Target, a DUF3108 domain-containing protein: MRPLNQVRLLAVVVAGTLLGCEVAQAETVLGFARDASSQRFLYTEVHEFKRGSDGEVQTATTRYYDPQGREMARKSLDYRANRYIPIYKMEMPAQRYSEGISGNGDPVEVFKQDQGKETRKGLARDSGLEAADSGFNHLLLDQLPQLRKGETVSFKLIVAGNTDRFRFRARKVADVQVEQEAGVQLRVEPDSLLRLLVNPIDIVYDAKGTRLLSYVGVSNVIDPSSGQVHKQVSIRYVGPVPSEARWPQRTVATP

Starting minibinder, 92 residues: PTPEALIARFAEAVGPEHPLYDDLLEMAAIAFRLRRGEPVTDRDRALFARVVGEELSDEEIEFDGRERISYIEFVYEGGYSIPEAFARVYRF

Predicted structure:
């Protein structure tokens, strides 16, 4: 036996090992929510993503923690069959509420549970662009080239909580900086006269079109202590960890 | 619940201080007429043109009506304020 012959064999085994060692990569993304007017710290979003070998998100979870590090809400998503319309469940136990999509074929099976009452509905797939929940980020990122040109993109959002879909539009409004990262600001609003009732949502993606930098709009989380919705929140997904943020697995915050 | 009860709850949720309060209630009434199968009228078109600032097709007015009723029914079922209903309908 010669070591040099084992090196060539070892190189073949190493190459084969590299080809056979495709592992889903876990990734954590943090969101820090403040009241948009008062700047009061409201909650931390802890997102965990699992990606396949192709780099696409396969599954995700989100946990929402109040300033004391107590879980307010949780969400699980499965994008494997559809990046825009995940199978998902959002839970707010203190409100005895959950909602989601249990099947993302045709029809899309939506559900909600509110105070022990369950509602379910099948929504026939629509032609055109559709998304649900956080899957809208994948839709908007895929459309970012058109949005950068100043085009308005219309799409439908499947809303499990209302067991229906609503038409939205997105357009670019500015190039901006978020925590010194270059980004593209989009405005998202109902593509109907429902926009007369509600404020638009402003979303910033990084200039390369790879990730969410910030969100300004209505919160999807109810404050357990008040039972009230946060009407307008500012959430950033980049920059230093605020001193107010608490969650069970917090590492030491960087300055 | 009747259309009248749905609109009354919606009016309460919008609040009379809203700059478009009367117009929003009239648009809600139009939506329920359209659901009953009544046609879009010239008065309806004029209202929407004034509020939106451009002319809408009858199909656009009918679409608005369908979405509006779905939203109004959701507000009624939950007893929500407008921000609460939005947060539960338009999750991102």
């Amino acid at each position: 036996m010669r070591p040099l012959n084992q090196v060539r064999l070892l190189a073949v085994v190493v190459a084969g090992t590299l080809l056979g060692c495709e592992v889903a990569q876990a990734e954590t993304v943090l969101g820090f929510a403040r009241d948009a007017s008062s700047q009061r710290f409201l909650y931390t979003e802890v997102h965990e993503f699992k990606r396949g070998s192709d780099g696409e998100v396969q599954t995700a979870t989100t946990r929402y923690y109040d300033p004391q590090g107590r879980e307010m809400a949780r969400k699980s998503l499965d994008y494997r069959a559809n990046r825009y319309i995940p199978i998902y469940k959002m839970e707010m136990p203190a409100q005895r509420y959950s909602e989601g999509i249990s099947g993302n074929g045709d029809p899309v099976e939506v559900f909600k549970q509110d105070q022990g009452k369950e509602t379910r509905k099948g929504l026939a797939r629509d032609s055109g662009l559709e998304a649900a929940d956080s899957g809208f980020n994948h839709l908007l990122l895929d459309q970012l080239p058109q949005l950068r040109k100043g085009e308005t993109v219309s799409f439908k959002l499947i809303v499990a909580g209302n067991t229906d879909r609503f038409r939205f539009r997105a357009r670019k409004v500015a190039d901006v900086q978020v925590e010194q990262e270059a980004g593209v600001q989009l405005r998202v609003e109902p593509d109907s006269l429902l926009r007369l009732l509600v404020n638009p949502i402003d979303i910033v993606y990084d200039a390369k079109g790879t990730r969410l930098l910030s969100y300004v709009g209505v919160s999807n989380v109810i404050d357990p202590s008040s039972g009230q919705v946060h009407k307008q929140v500012s959430i950033r997904y980049v920059g230093p960890v605020p001193s107010e943020a608490r969650w069970p697995q917090r590492t030491v915050a960087t300055p | 619940p009747t259309p009248e009860a749905l609109i009354a709850r919606f009016a309460e949720a919008v609040g009379p201080e809203h700059p478009l309060y009367d117009d929003l209630l009239e648009m809600a009434a139009i939506a329920f007429r359209l659901r009953r199968g009544e046609p879009v009228t010239d008065r309806d078109r004029a209202l929407f043109a004034r509020v939106v600032g451009e002319e809408l097709s009858d199909e656009e007015i009918e679409f608005d009506g369908r979405e509006r009723i779905s939203y109004i029914e959701f507000v009624y079922e939950g007893g929500y304020s407008i921000p609460e209903a939005f947060a539960r309908v338009y999750r991102f």

The binder's first three helices gather around the target's Leu193, Leu196 and Leu197. Helix 4 runs along the target from Gly161 to Arg167, while helix 5 and the tail meet a hydrophobic surface that includes target Phe136, Phe168 and Ile201. All structures and effects on binding here are computed predictions, not measurements.

## Candidate 1: F86W+R91F

Binder Phe86 rests on target Val198, Ile201 and Val218, and binder Arg91 forms a salt bridge with target Glu99. The F86W+R91F variant's predicted affinity probably stays level with that of the starting design, which remains the incumbent.

Trp86 adds target Phe168 and Pro190, while Phe91 moves to the surface around target Phe136 and Leu157. Added hydrophobic contact may offset the lost salt bridge.

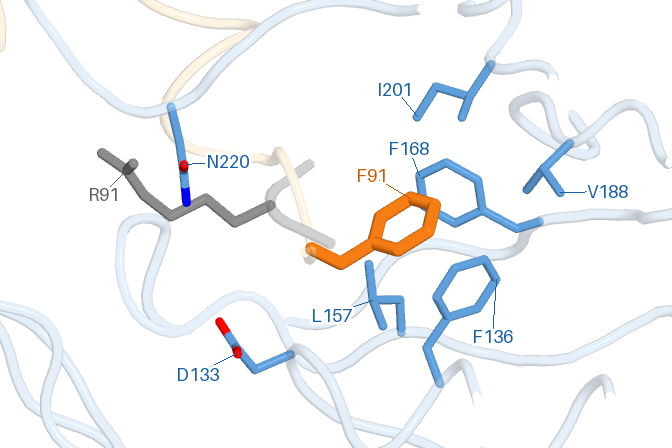
R91F, old side chain gray and new orange, with target residues including Phe136, Leu157 and Phe168 in blue. Only one of the repeated predictions is pictured each time, with dashes for its possible hydrogen bonds; the text goes by what most predictions agree on, which may be fewer bonds.

## Candidate 2: E84H

Binder Glu84, in helix 5, touches target Val229. Per the model, binding after E84H moves neither up nor down, and the incumbent stays. The histidine also reaches target Ile222 and Gln228, contacts that apparently add little.

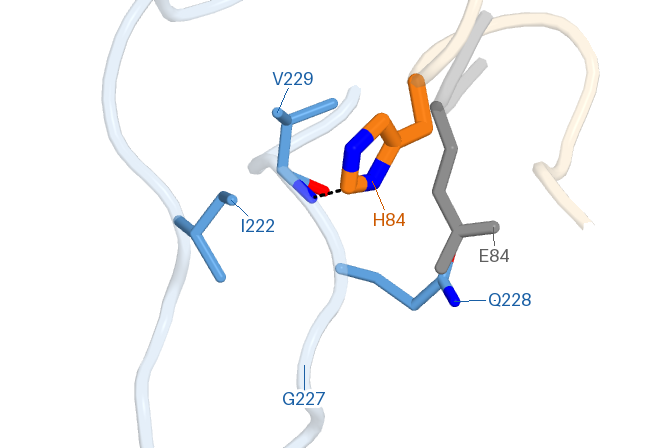
E84H beside target Ile222, Gln228 and Val229.

## Candidate 3: Y80N+P83D

The binder's loop residue Tyr80 grazes target Asp114, and its Pro83 leans on target Lys231. The Y80N+P83D variant is predicted to bind neither more strongly nor more weakly, and is set aside.

Asn80 has no lasting target contact, while Asp83 forms a salt bridge with Lys231. That charge pair may be worth about as much as the packing it replaces.

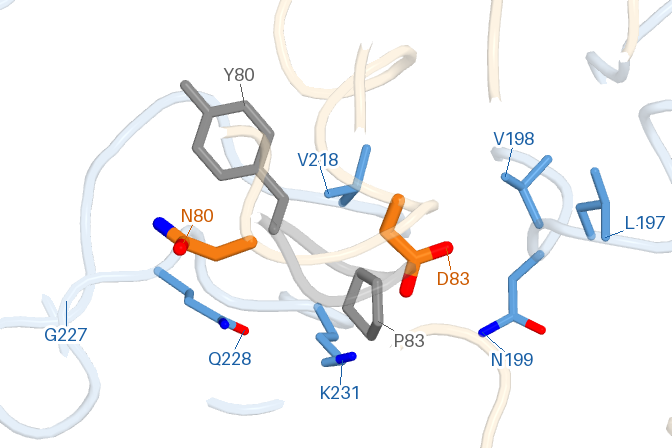
Y80N+P83D with target Leu197, Val198 and Lys231.

## Candidate 4: V52L+R68L

Binder Val52, in helix 3, contacts target Leu193, and Arg68 in helix 4 only brushes target Leu193 and Leu194. With V52L+R68L, modelled association is strongly favored, and this candidate becomes the incumbent.

Both new leucines sit against Leu193. Leu52 also reaches target Leu196 and makes a backbone hydrogen bond to target Arg195. Binder Glu54 and Asp64 gain salt bridges with target Arg195 and Arg167, respectively. Better enclosure of the target's leucines is a likely reason, though neither mutation is tested alone.

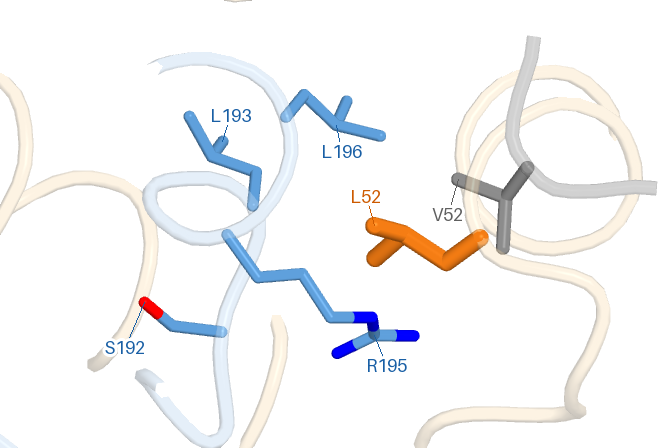
V52L with target Leu193, Arg195 and Leu196.

## Candidate 5: D64F+R66K+E67A+V89T

In helix 4, binder Asp64 and Arg66 pair with target Arg167 and Asp164, while Glu67 hydrogen-bonds to target Ser192 and the Arg167 backbone. Binder Val89 touches target Val159 and Asn162. D64F+R66K+E67A+V89T makes predicted binding far weaker, so the incumbent stands.

The model cannot place this binder reliably, leaving its contacts unknown. Removing both carboxylates plausibly dismantles the polar network, but any of the four mutations could contribute.

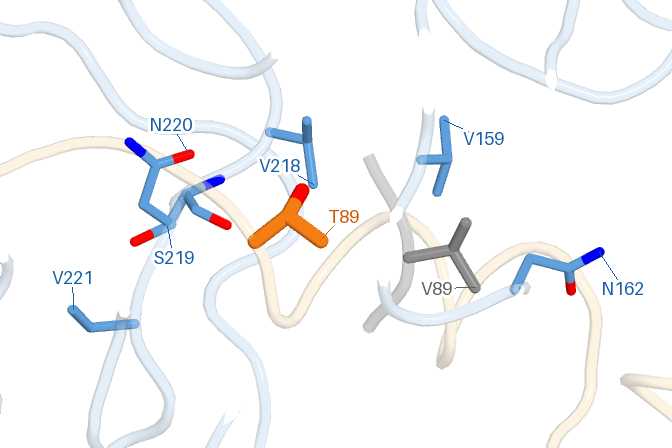
V89T, laid onto the incumbent's pose, near target Val159 and Asn162.

## Candidate 6: Y71L

Binder Tyr71, in helix 4, lies against target Leu194 and Leu197. The Y71L variant's predicted affinity probably rises above the incumbent's, and the mutation is carried forward.

Leu71 keeps only Leu194, but binder Leu68 now reaches that residue too, and binder Ser70 meets target Phe166. The smaller side chain may let the helix settle better, despite losses that include binder Asp64's salt bridge.

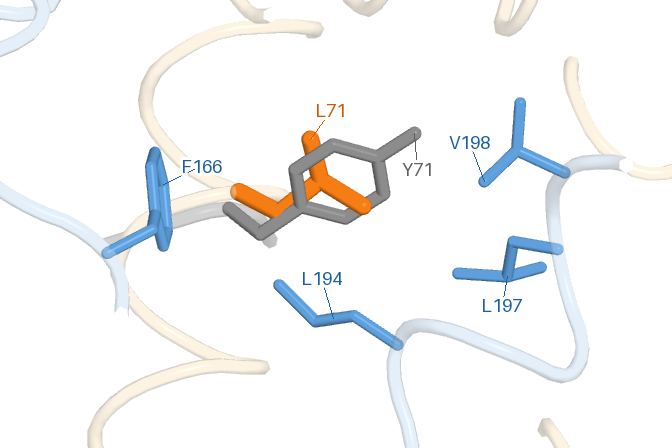
Y71L among target Phe166, Leu194 and Leu197.

## Candidate 7: E67I+E84D+A87V+F92V

Binder Glu67 hydrogen-bonds to target Arg167 and Ser192, binder Glu84 and Ala87 touch target Val229, and the terminal Phe92 nestles against target Phe136 and Tyr215. Per the model, binding after E67I+E84D+A87V+F92V moves sharply downward, and the set is dropped.

Ile67 keeps hydrophobic contact but loses the hydrogen bonds, and Val92 has no stable hold on the target. Asp84 and Val87 still touch Val229, though Val87 lacks alanine's backbone bond to target Asn220. The losses at 67, 87 and 92 are all plausible causes.

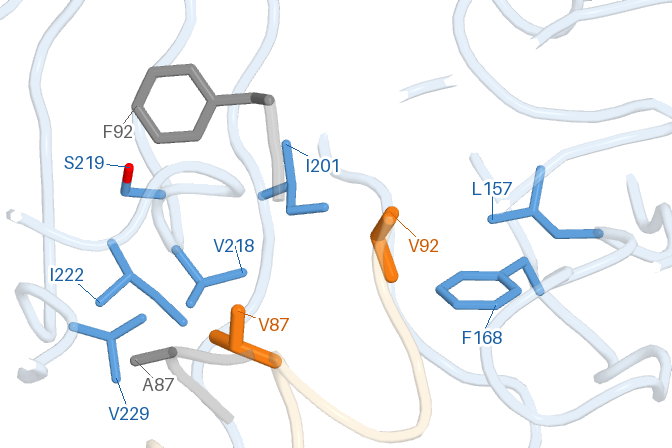
A87V+F92V, with the old binder laid onto the new pose, near target Ile201, Val218 and Val229.

## Candidate 8: A87L

Binder Ala87 sits against target Val229, its backbone bonded to target Asn220. Built from the incumbent, the A87L variant is predicted to be much the weaker binder and is not kept.

Leu87 touches target Asn220, Val221 and Val229, but the backbone bond is gone. A bulky side chain probably holds helix 5 too far from this target loop.

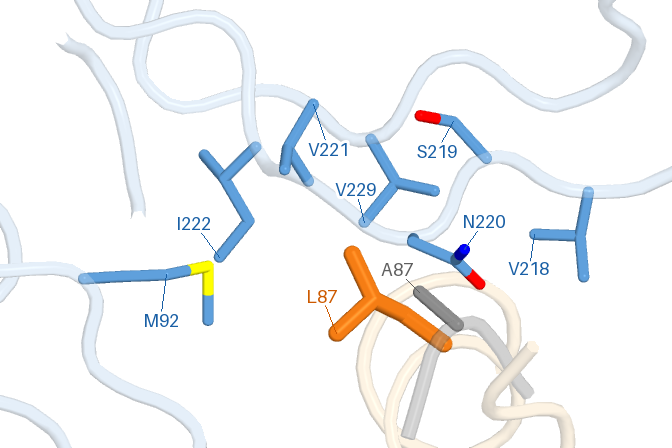
A87L with target Asn220, Val221 and Val229.

## Candidate 9: Y90K

Binder Tyr90, in the tail, lies among target Phe168, Val198, Ile201 and Val218. For the binder carrying Y90K, computed association is heavily disfavored, and the incumbent stays.

No dependable bound structure emerges. The likely cost is replacing an aromatic ring with a charge in a hydrophobic pocket.

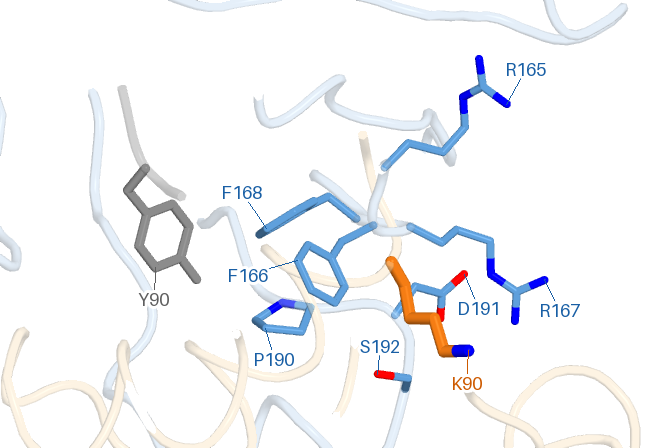
Y90K, laid onto the incumbent's pose, with target Phe166, Phe168 and Pro190.

## Candidate 10: D64W+P83I

Binder Asp64 hydrogen-bonds to the backbone of target Leu193, and binder Pro83 touches target Val229 and Lys231. D64W+P83I is expected to make binding far weaker, and neither mutation is kept.

The binder's placement is again uncertain. Position 83 accepted aspartate earlier, whereas both candidates with an aromatic residue at 64 fare badly. That casts suspicion on D64W without isolating it.

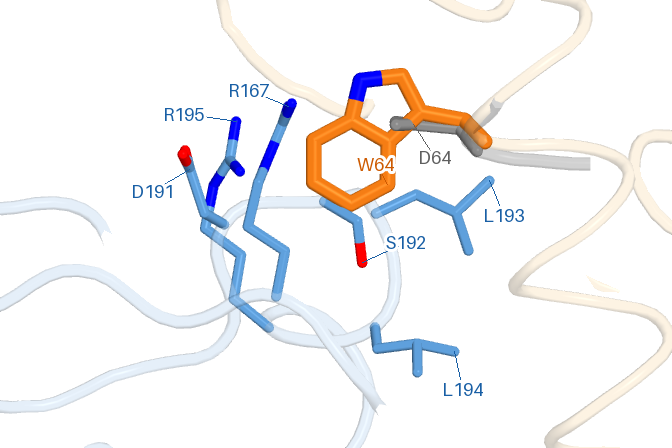
D64W, laid onto the incumbent's pose, with target Arg167, Ser192 and Leu193.

## Candidate 11: F63L+A87S+V89M+Y90F

Binder Phe63 touches target Arg167, Ala87 meets target Val229, and Val89 and Tyr90 share target Phe168. The F63L+A87S+V89M+Y90F variant's modelled affinity probably climbs above the incumbent's, and all four mutations are carried forward.

Leu63 keeps Arg167, Ser87 hydrogen-bonds to the backbone of target Ser219, and Met89 covers target Val159 and Phe166. Phe90 trades target Val198 and Val218 for Leu157 and Val188. Without its hydroxyl the ring may suit this pocket better, but the gain belongs to the set.

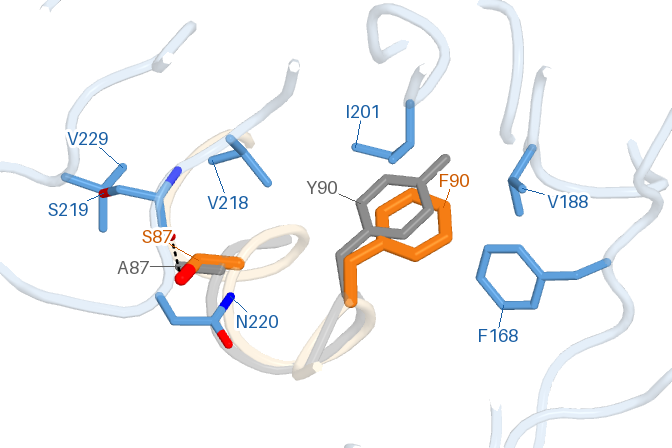
A87S+Y90F with target Phe168, Val188, Ile201 and Ser219.

## Candidate 12: E55P+V75L+M89A+F90Y

Binder Glu55 and Val75 have no persistent target contact, Met89 covers target Val159 and Phe166, and Phe90 occupies the pocket. Per the model, E55P+V75L+M89A+F90Y moves binding neither up nor down, leaving the incumbent in place.

Pro55 and Leu75 remain unengaged, Ala89 keeps only Val159, and Tyr90 retains target Phe168 and Ile201. Unless effects cancel, neither Met89 nor Phe90 seems essential.

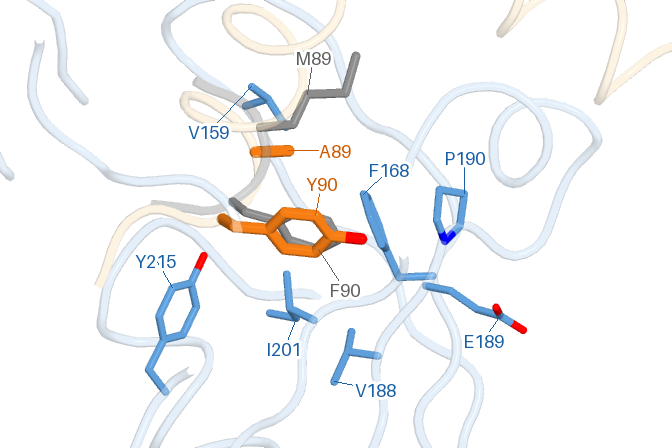
M89A+F90Y with target Val159, Phe168 and Ile201.

## Candidate 13: R88F

Binder Arg88, in helix 5, lies against target Tyr97. The R88F variant is predicted to be neither stronger nor weaker than the incumbent, which stays. Phe88 touches the same tyrosine, suggesting that charge matters little here.

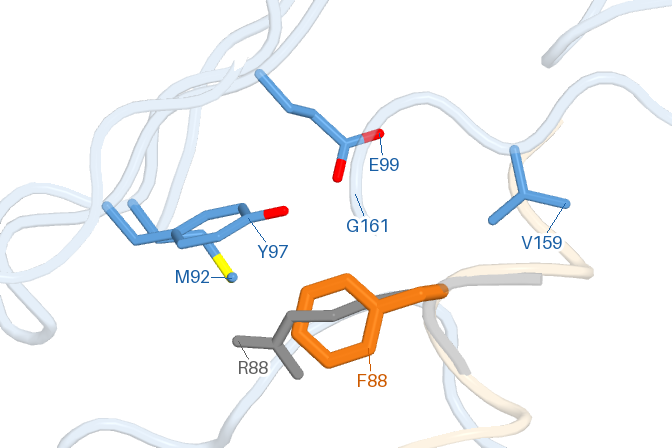
R88F near target Tyr97 and Glu99.

## Candidate 14: R88F+F90M

Binder Arg88 contacts target Tyr97, and Phe90 meets target Leu157, Phe168, Val188 and Ile201. With R88F+F90M, computed association is on par with the incumbent's, and the pair is not adopted.

Phe88 keeps Tyr97, while binder Met90 holds Phe168 and Ile201. A flexible hydrophobic side chain apparently can stand in for the ring.

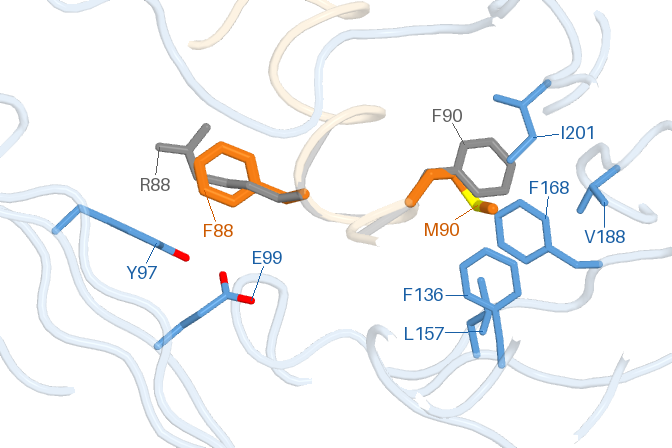
R88F+F90M with target Tyr97, Phe168 and Ile201.

## The resulting design

Candidate 11 is the best overall, with predicted binding far stronger than at the start. It carries V52L+F63L+R68L+Y71L+A87S+V89M+Y90F.

Its sequence: PTPEALIARFAEAVGPEHPLYDDLLEMAAIAFRLRRGEPVTDRDRALFARVLGEELSDEEIELDGRELISLIEFVYEGGYSIPEAFSRMFRF

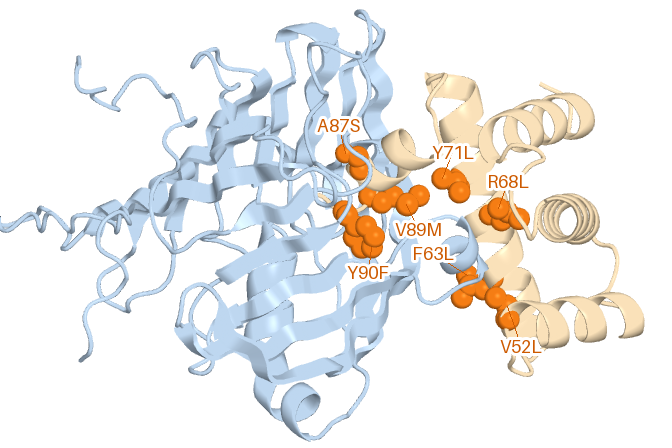
The whole final complex, target pale blue and binder pale orange, with side chains that differ from the start as orange spheres.

The predictions favor two hydrophobic grips supported by polar contacts. Leucines at binder positions 52, 68 and 71 suit the target's leucine-rich helix. In the binder's tail, position 90 wants a sizeable, largely nonpolar side chain (Phe, Tyr or Met), and Phe92 is best retained. Position 87 favors a small residue, Ala or Ser. Binder Asp64 and Glu67 look worth keeping for their hydrogen bonds, although, like Phe92, they are only tested alongside other mutations.

Binder positions 84 and 88 appear tolerant. The predictions argue against lysine at 90, bulk at 87, and hydrophobic replacements for the carboxylates at 64 and 67.